The target was a plasmid stabilization protein from Polaribacter.

Target sequence: MKLKIIWTIKAENDLNSIFEKVKEMTLSENLAQNAVNEIFETSTNIHFTEQFQVDEFLGKPYRRIIVRNYKVIYISKNDKEILILHIFNTSQSPSKLLRE

Starting nanobody, numbered sequentially along the chain: QVKLEESGGGLVQAGGSLRLSCAASGRTSSNVITGWFRQTPGKERELVAAIDSSDDYTHYADSVKGRFTISRDNAKSTVYLQMNSLKPEDTAVYYCAALDGDTDKSYWGPGTQVTVSS

Predicted starting complex, target first:
């Protein structure tokens, strides 16, 4: 059974901000759209509430999805619904990312 | 290096108020999430409130929503937690913590005790 994924206004604004920043940095709408699409698709492809780790900083009940250099923070609103709260930009080193 | 130090804890009667302060020293980033956490003996640390320095967006745990307010003073490099309508169950050690999104490092203060008596 699929979970319902609910996006907060904050999380939607975070996506828009990411689009504009990637577009500005790369001078490419296509690359910006690809980044946002990857975040969106990964975040909506959650099949059970505990699929991803508890966020190390925030702790329970907050869980995080790592997509590129972003953390997507979510919680289980109930057994059937996931709430996407925030997308945090993390500027991890390229060597650390390559090892994963 | 960032150093965080809490102040403003203490003993207060139920229904009362306290304001906690978290002073940061050292280099700060515009990409920081600062939070107040609390912990009682034998329980896991829980998030109370958080503020995103980039746009001052705030988030509250359900148990404190409407009673607590997190705020930031950029000029003083200080984050505050205004705690109103305090209850005995708010008794805990309160920690200030920050996550620097540029380095993925977190920083924690030593904590301040808040005790709410009936």
């Amino acid at each position: 059974m699929k979970l319902k994924i609910i996006w907060t206004i904050k999380a939607e604004n975070d996506l828009n901000s990411i689009f504009e920043k990637v577009k500005e940095m790369t001078l490419s709408e296509n690359l910006a759209q690809n980044a946002v699409n990857e975040i969106f698709e990964t975040s909506t492809n959650i099949h059970f509430t505990e699929q991803f780790q508890v966020d190390e900083f925030l702790g329970k009940p907050y869980r995080r999805i790592i997509v590129r250099n972003y953390k997507v923070i979510y919680i289980s609103k109930n057994d059937k619904e996931i709430l996407i709260l925030h997308i945090f930009n993390t500027s991890q080193s390229p060597s650390k990312l390559l090892r994963e | 290096q960032v150093k965080l130090e809490e102040s403003g804890g203490g003993l207060v009667q139920a229904g009362g108020s306290l304001r906690l302060s978290c002073a940061a020293s050292g280099r700060t980033s515009s990409n920081v999430i600062t939070g107040w956490f609390r912990q009682t003996p034998g329980k896991e640390r829980e998030l109370v409130a958080a503020i995103d320095s980039s746009d001052d967006y705030t988030h509250y745990a359900d148990s404190v929503k409407g009673r607590f307010t997190i705020s930031r003073d950029n000029a003083k490099s200080t984050v505050y937690l205004q705690m109103n309508s305090l209850k005995p169950e708010d008794t805990a050690v309160y920690y200030c913590a920050a996550l620097d999104g540029d380095t993925d490092k977190s920083y924690w203060g030593p904590g301040t005790q808040v005790t709410v008596s009936s």

Nothing here was measured; all structures and outcomes are computed predictions.

Round 1 made the substitution H59Y in the binder's CDR2, and it was predicted to be severely damaging. His59 had rested against target Tyr62 and hydrogen-bonded to it, whereas the tyrosine variant could not be placed reliably on the target. Tyrosine is longer than histidine and carries its polar group farther out, so it may not have fitted among these particular neighbors. The starting design remained the parent sequence.

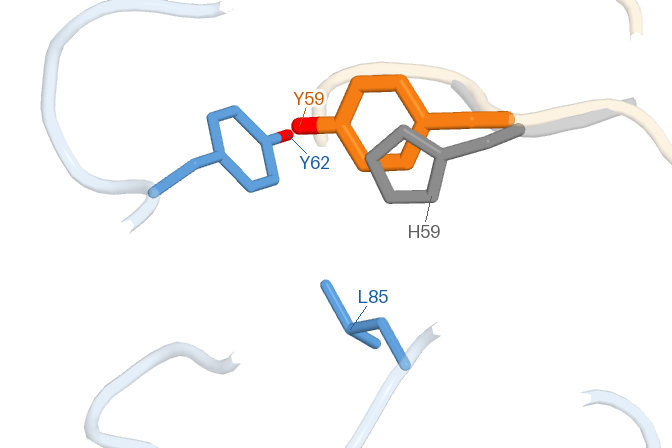
H59Y superposed on the parent pose, with the old side chain in gray, the new one in orange, and target Tyr62 and Leu85 in blue. Here and below, any dashes link polar atoms that lie close in one sampled model; the discussion ignores those that don't recur across predictions.

In round 2, G101F in CDR3 was strongly disfavored by the calculation. Gly101 had formed a main-chain hydrogen bond with the backbone of target Ser91, and with phenylalanine there the model found no convincing complex. Such a close approach of backbones probably left little room for a ring in this pose.

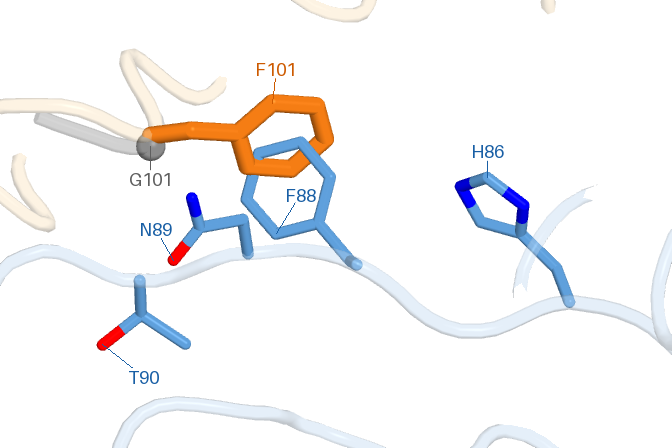
G101F overlaid on the parent pose, near target His86, Phe88, Asn89 and Thr90.

Round 3 combined D52Y, Y57F, H59Y and L99H, and the set was predicted to be advantageous. In CDR2, Asp52 had formed a salt bridge with target Lys10, while Tyr52 lay against target His86 and Phe88. Binder Phe57 kept the contact that Tyr57 had made with Lys10 and also reached target Leu85 and His86. Tyr59 stayed against target Tyr62, added Leu58, and hydrogen-bonded to His86 in place of Tyr62. In CDR3, Leu99 had touched the target's own Phe57 and its Phe88, and His99 kept only the former.

The pose shifted as well, so that target Phe57 gained binder Ile33 as a partner and lost Ser106 and Trp108. The aromatic side chains of CDR2 now covered more of the target strand around His86, a plausible source of the gain, although no single substitution could be credited. The shift may also explain why H59Y was accommodated here after being damaging alone. This variant became the parent sequence.

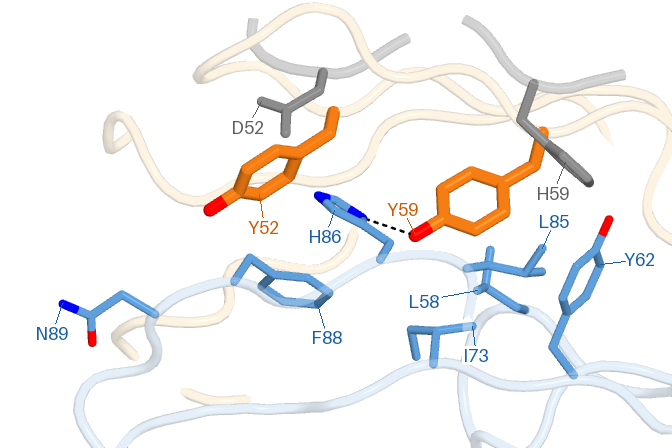
H59Y and D52Y among target Leu58, Tyr62, Ile73, Leu85, His86, Phe88 and Asn89.

Round 4 tried V32Y in CDR1, which was predicted to be tolerated, with no real change. Neither valine nor tyrosine made a lasting contact with the target, so the larger side chain apparently had nothing to add. It was not carried forward.

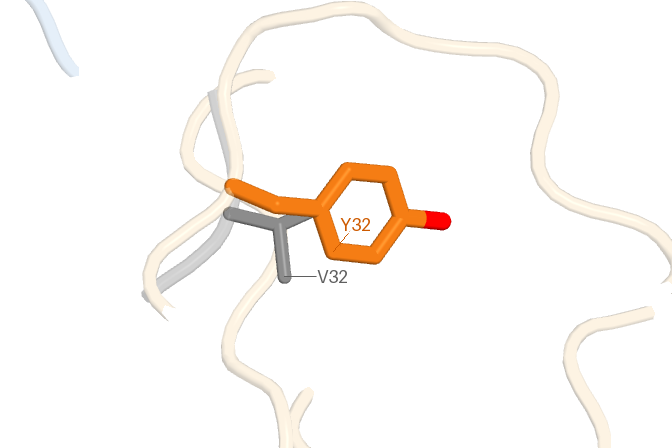
V32Y, with no target residue near enough to be drawn.

With Y59T in round 5, the nanobody was expected to bind about as well as before. Tyr59 had touched target Leu58 and Tyr62 and hydrogen-bonded to His86, whereas Thr59 simply hydrogen-bonded to Tyr62. The new polar contact may have offset those lost, and a ring at position 59 was evidently dispensable in this background. The parent sequence kept its tyrosine.

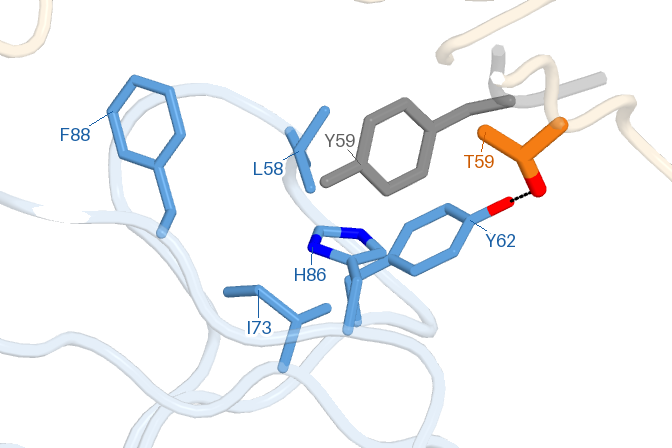
Y59T with target Leu58, Tyr62, Ile73, His86 and Phe88.

Round 6 introduced A50G in CDR2, and the calculation disfavored it heavily. Ala50 had only grazed target Leu58, yet the glycine variant had no well-defined position on the target. So slight a contact did not explain the result. Glycine may have loosened the strand leading into CDR2 or left a gap beneath neighboring side chains.

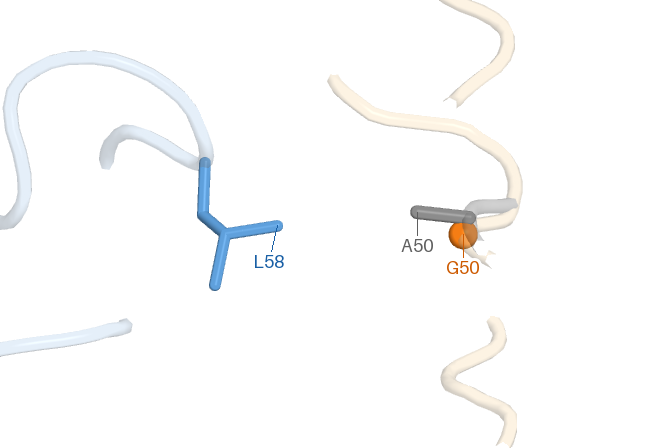
A50G superposed on the parent pose, beside target Leu58.

In round 7, N31L, Y52E, F57I and S106E together gave what was expected to be a weaker binder. Asn31 in CDR1 had hydrogen-bonded to the backbone of target Asn89, which a leucine side chain cannot do, and Leu31 found no stable partner. Glu52 stayed against target His86 and Phe88 and added a hydrogen bond to His86. Ile57 retained target Lys10 and His86 but lost Leu85, while Glu106 settled against target Phe57, which Ser106 had only brushed.

Elsewhere, binder Val32 replaced Ile33 against target Phe88, and binder Leu47 lost target Tyr62. The missing backbone hydrogen bond and the reduced aromatic surface may have outweighed the new contacts, but the substitutions were not separated, and none was kept.

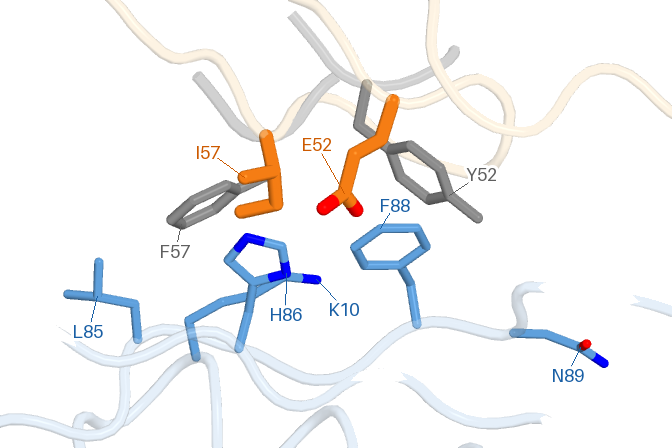
Y52E and F57I with target Lys10, Leu85, His86, Phe88 and Asn89.

The substitution in round 8, T28I in CDR1, was favored by the calculation. Neither Thr28 nor Ile28 was in sustained contact with the target, but over in CDR2, binder Asp55 gained a hydrogen bond to target His86. The effect was presumably indirect, perhaps through the conformation of CDR1, and the contacts did not show how it arose. Ile28 entered the parent sequence.

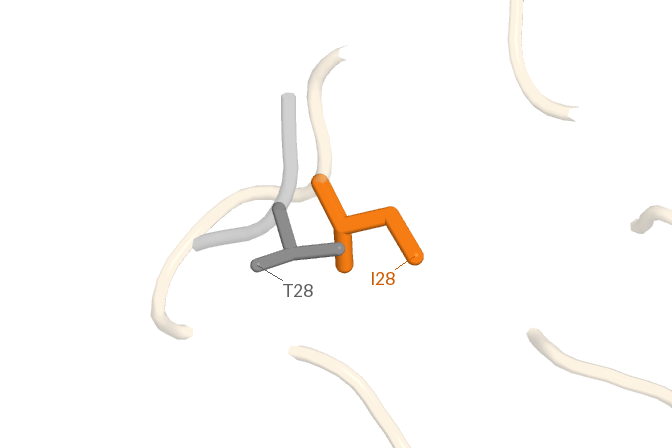
T28I, with no target residue within drawing distance.

Round 9 tested D55L, which was predicted to be very damaging. Asp55 had formed a salt bridge with target Lys10 alongside its hydrogen bond to His86, although it also sat near the like charge of target Asp14. Leucine removed that repulsion but could make neither polar interaction, and no dependable complex emerged. The attractions were apparently worth more than the repulsion cost, and Asp55 stayed.

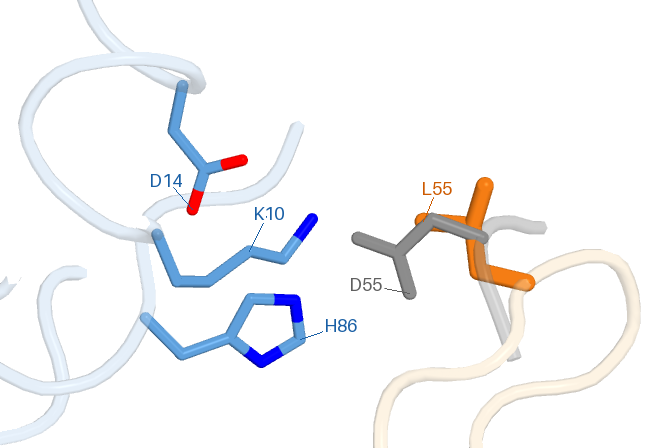
D55L overlaid on the parent pose, with target Lys10, Asp14 and His86.

Round 10 applied G101F to the current parent sequence, where it was predicted to be advantageous. By now Gly101 only skimmed target Thr90 and Ser91, without the main-chain hydrogen bond of the starting design. Phe101 lay against target Phe88 and Thr90, and binder Tyr59 came into closer contact with target His86.

The same substitution had been strongly disfavored in round 2. The likeliest reading is that the intervening changes, with their shift in pose, had opened room for a ring to bury nonpolar surface beside Phe88. Phe101 was carried forward.

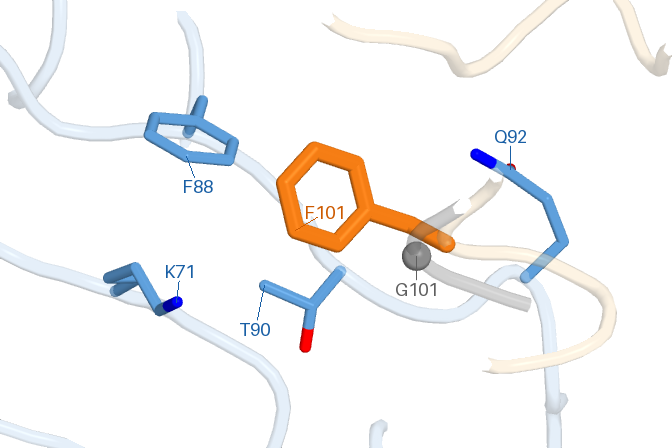
G101F with target Lys71, Phe88, Thr90 and Gln92.

Round 11 brought in I33F, A97F, A98T and D102Q, and the variant was expected to be a far weaker binder. Ile33 and Ala97 had both sat against target Phe57, Ala98 had been at its fringe, and Asp102 had no regular partner. The variant could not be positioned with confidence. Adding bulky rings around a target side chain that was already enclosed may have crowded it out, though the other substitutions could also have contributed. The set was discarded.

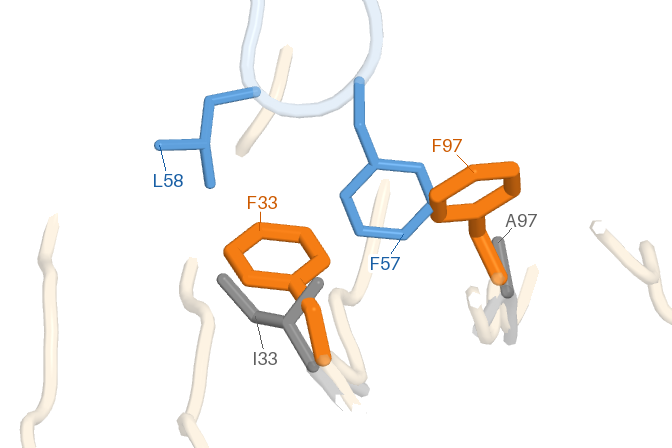
I33F and A97F superposed on the parent pose, next to target Phe57 and Leu58.

In round 12, the combination of Y52F, D55T, F57Y and H99P was sharply disfavored by the calculation. In the parent sequence, Tyr52 lay on target His86 and Phe88 and by this stage also hydrogen-bonded to the backbone of Asn89. Asp55 engaged target Lys10 and His86, binder Phe57 covered Lys10, Leu85 and His86, and His99 touched target Phe57.

The variant gave no trustworthy arrangement for comparison. It had lost the hydroxyl at 52 and the charge at 55, regained a hydroxyl at 57 and acquired a proline that would restrict the CDR3 backbone. Any of these might have been responsible, and none was retained.

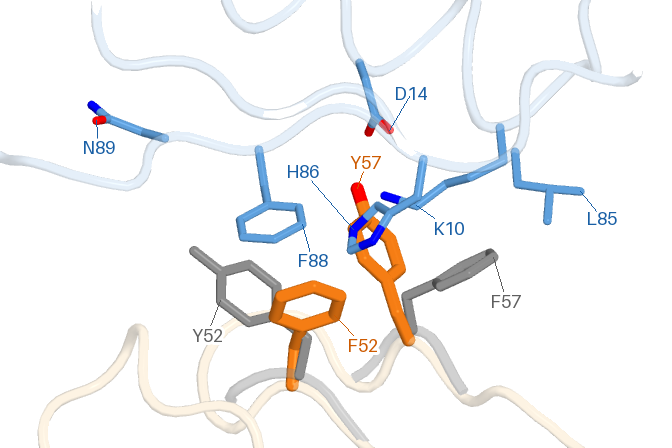
F57Y and Y52F overlaid on the parent pose, with target Lys10, Asp14, Leu85, His86, Phe88 and Asn89.

Y59W, in round 13, was predicted to be highly damaging. Tyr59 had fitted among target Leu58, Tyr62, Ile73 and His86, with a hydrogen bond to His86. Trp59 lost that bond and touched only His86 and Phe88. The disturbance spread, as binder Leu47 lost target Leu58, and Tyr52 lost both His86 and its hydrogen bond to Asn89. The indole was probably too large for a site that had accepted tyrosine and, earlier, threonine.

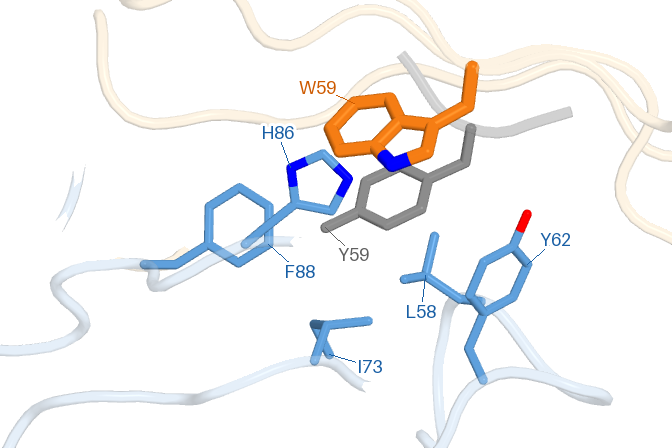
Y59W among target Leu58, Tyr62, Ile73, His86 and Phe88.

Round 14 combined D55F, F57E, D102E and S106D, and a much weaker binder was expected. Asp102 and Ser106 had made little or no contact, whereas Asp55 and binder Phe57 had both engaged target Lys10 and His86. The model did not settle on a binding mode for the variant. Plausibly, Phe55 forfeited the salt bridge, while Glu57 put a charge beside nonpolar target Leu85, but the individual effects could not be told apart. The parent sequence was unchanged.

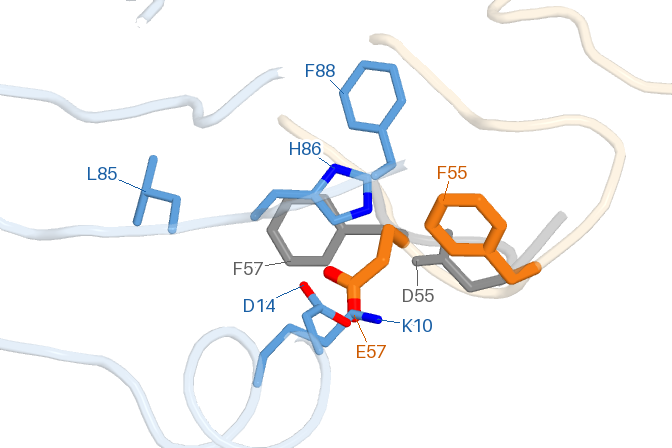
D55F and F57E superposed on the parent pose, with target Lys10, Asp14, Leu85, His86 and Phe88.

Round 15 made N31F alone, and the calculation strongly disfavored it. Asn31 had hydrogen-bonded to the backbone of target Asn89, and with phenylalanine the placement of the whole nanobody became uncertain. Together with the loss of the same bond by Leu31 in round 7, this suggested that the exposed target backbone called for a compact polar partner.

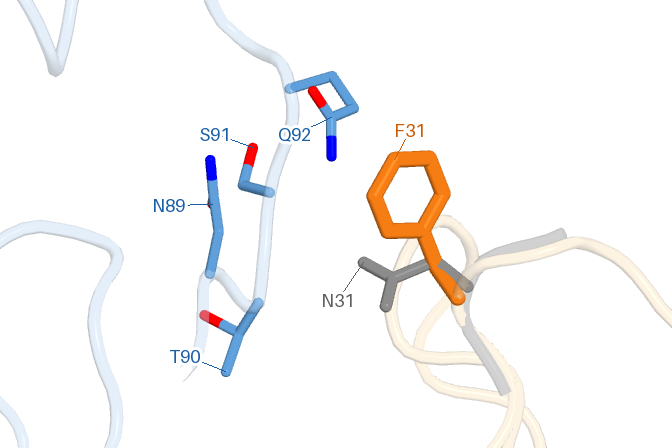
N31F overlaid on the parent pose, near target Asn89, Thr90, Ser91 and Gln92.

In round 16, D102N in CDR3 was predicted to be tolerated but brought no advantage. Asp102 had no persistent contact, and Asn102 came only fleetingly against target Thr90 and Ser91. The charge seemed to matter little at this edge of the interface, and the aspartate was kept.

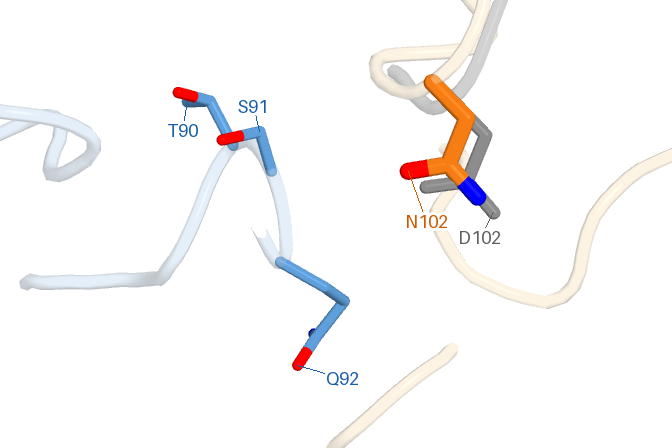
D102N beside target Thr90, Ser91 and Gln92.

T34M in CDR1, the substitution of round 17, was neither favored nor disfavored by the calculation. Neither side chain engaged the target in a lasting way. Framework Phe37 of the binder picked up a contact with target Leu58, but this made no appreciable difference, and Thr34 remained.

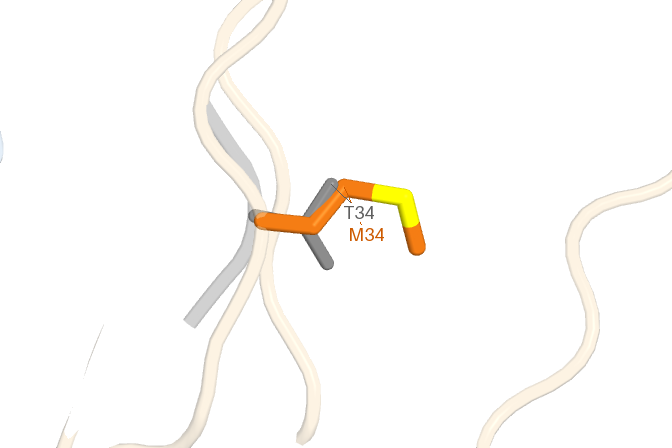
T34M, with no target residue close enough to appear.

Round 18 made F57L in the binder, a change predicted to be seriously damaging. The phenylalanine had spanned target Lys10, Leu85 and His86, and leucine, like isoleucine in round 7, failed to reach Leu85. The hydrogen bonds from binder Tyr52 to target Asn89 and from Asp55 to His86 also disappeared, as did the contact of Tyr59 with target Ile73. Hydrophobicity alone was apparently insufficient, and the length and flat face of the ring may have held the rest of CDR2 in register.

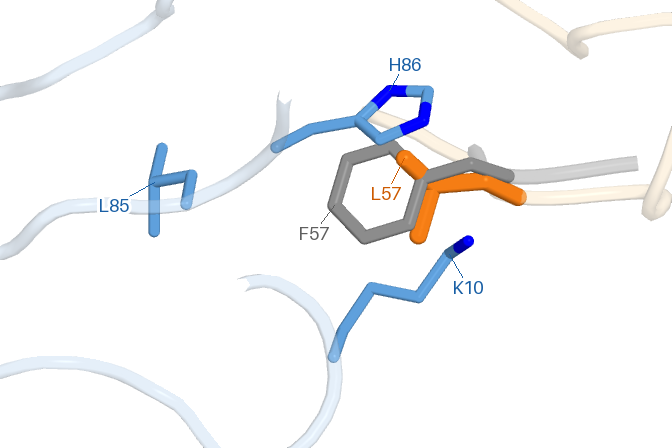
F57L with target Lys10, Leu85 and His86.

In round 19, Y59H restored the starting residue, and the variant was expected to be a far weaker binder. His59 returned to touching and hydrogen-bonding with target Tyr62, giving up Leu58, Ile73 and His86. Binder Ile33 gained target Phe88, Phe37 gained Leu58, and Glu44 formed a salt bridge with target Lys60. However, binder Tyr52 and Asp55 lost their hydrogen bonds, and binder Phe57 lost target Leu85.

Much of this resembled the starting interface, suggesting that Tyr59 helped maintain the newer arrangement. Its value seemed to depend on context, since it had been damaging in round 1 and replaceable by threonine in round 5.

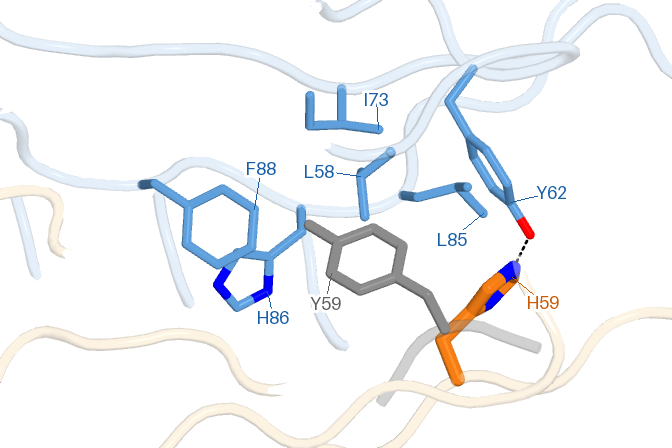
Y59H among target Leu58, Tyr62, Ile73, Leu85, His86 and Phe88.

The best design was therefore the parent sequence established in round 10, carrying T28I, D52Y, Y57F, H59Y, L99H and G101F. It was very strongly favored over the start by the calculation, and its interface was modelled with confidence.

Final sequence: QVKLEESGGGLVQAGGSLRLSCAASGRISSNVITGWFRQTPGKERELVAAIYSSDDFTYYADSVKGRFTISRDNAKSTVYLQMNSLKPEDTAVYYCAAHDFDTDKSYWGPGTQVTVSS

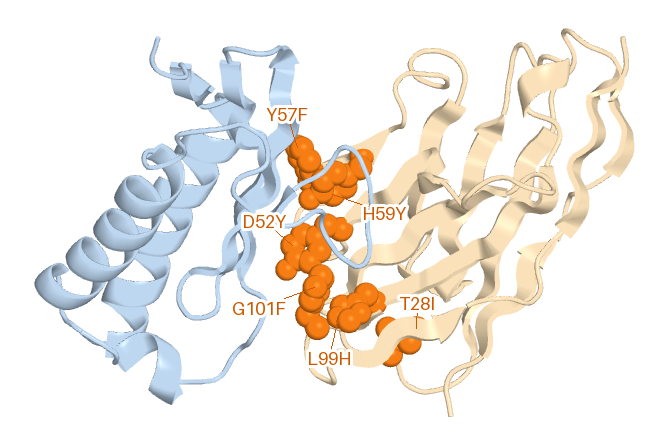
The whole final complex, with the target in pale blue, the binder in pale orange and the side chains that differ from the start as orange spheres.

Taken together, the predictions favored a binder that covered the target strand at Leu85, His86 and Phe88 with aromatic side chains and supported them with polar contacts. In CDR2 this meant Tyr52 over His86 and Phe88, Phe57 reaching Leu85, and Tyr59 between target Leu58, Tyr62, Ile73 and His86. Phe101 in CDR3 extended the cover to Thr90, though it was favored only after the earlier substitutions. The preferred polar partners were Asp55 for target Lys10 and His86, and Asn31 and Tyr52 for the backbone of target Asn89. The target's Phe57 was enclosed by binder Ile33, Phe37, Ala97 and His99, while framework Leu47 met target Leu58 and Tyr62, and binder Tyr60 added a backbone hydrogen bond with Tyr62. Ile28 was favored without a steady contact of its own.

On the binder, the predictions argued against hydrophobic replacements at 31 and 55, glycine at 50, an aliphatic residue at 57, and tryptophan or histidine at 59 in the final setting. Extra bulk at 33 and 97 also looked unfavorable, although it was tested only in combination. The single substitutions tried at 32, 34 and 102 made little difference to predicted binding.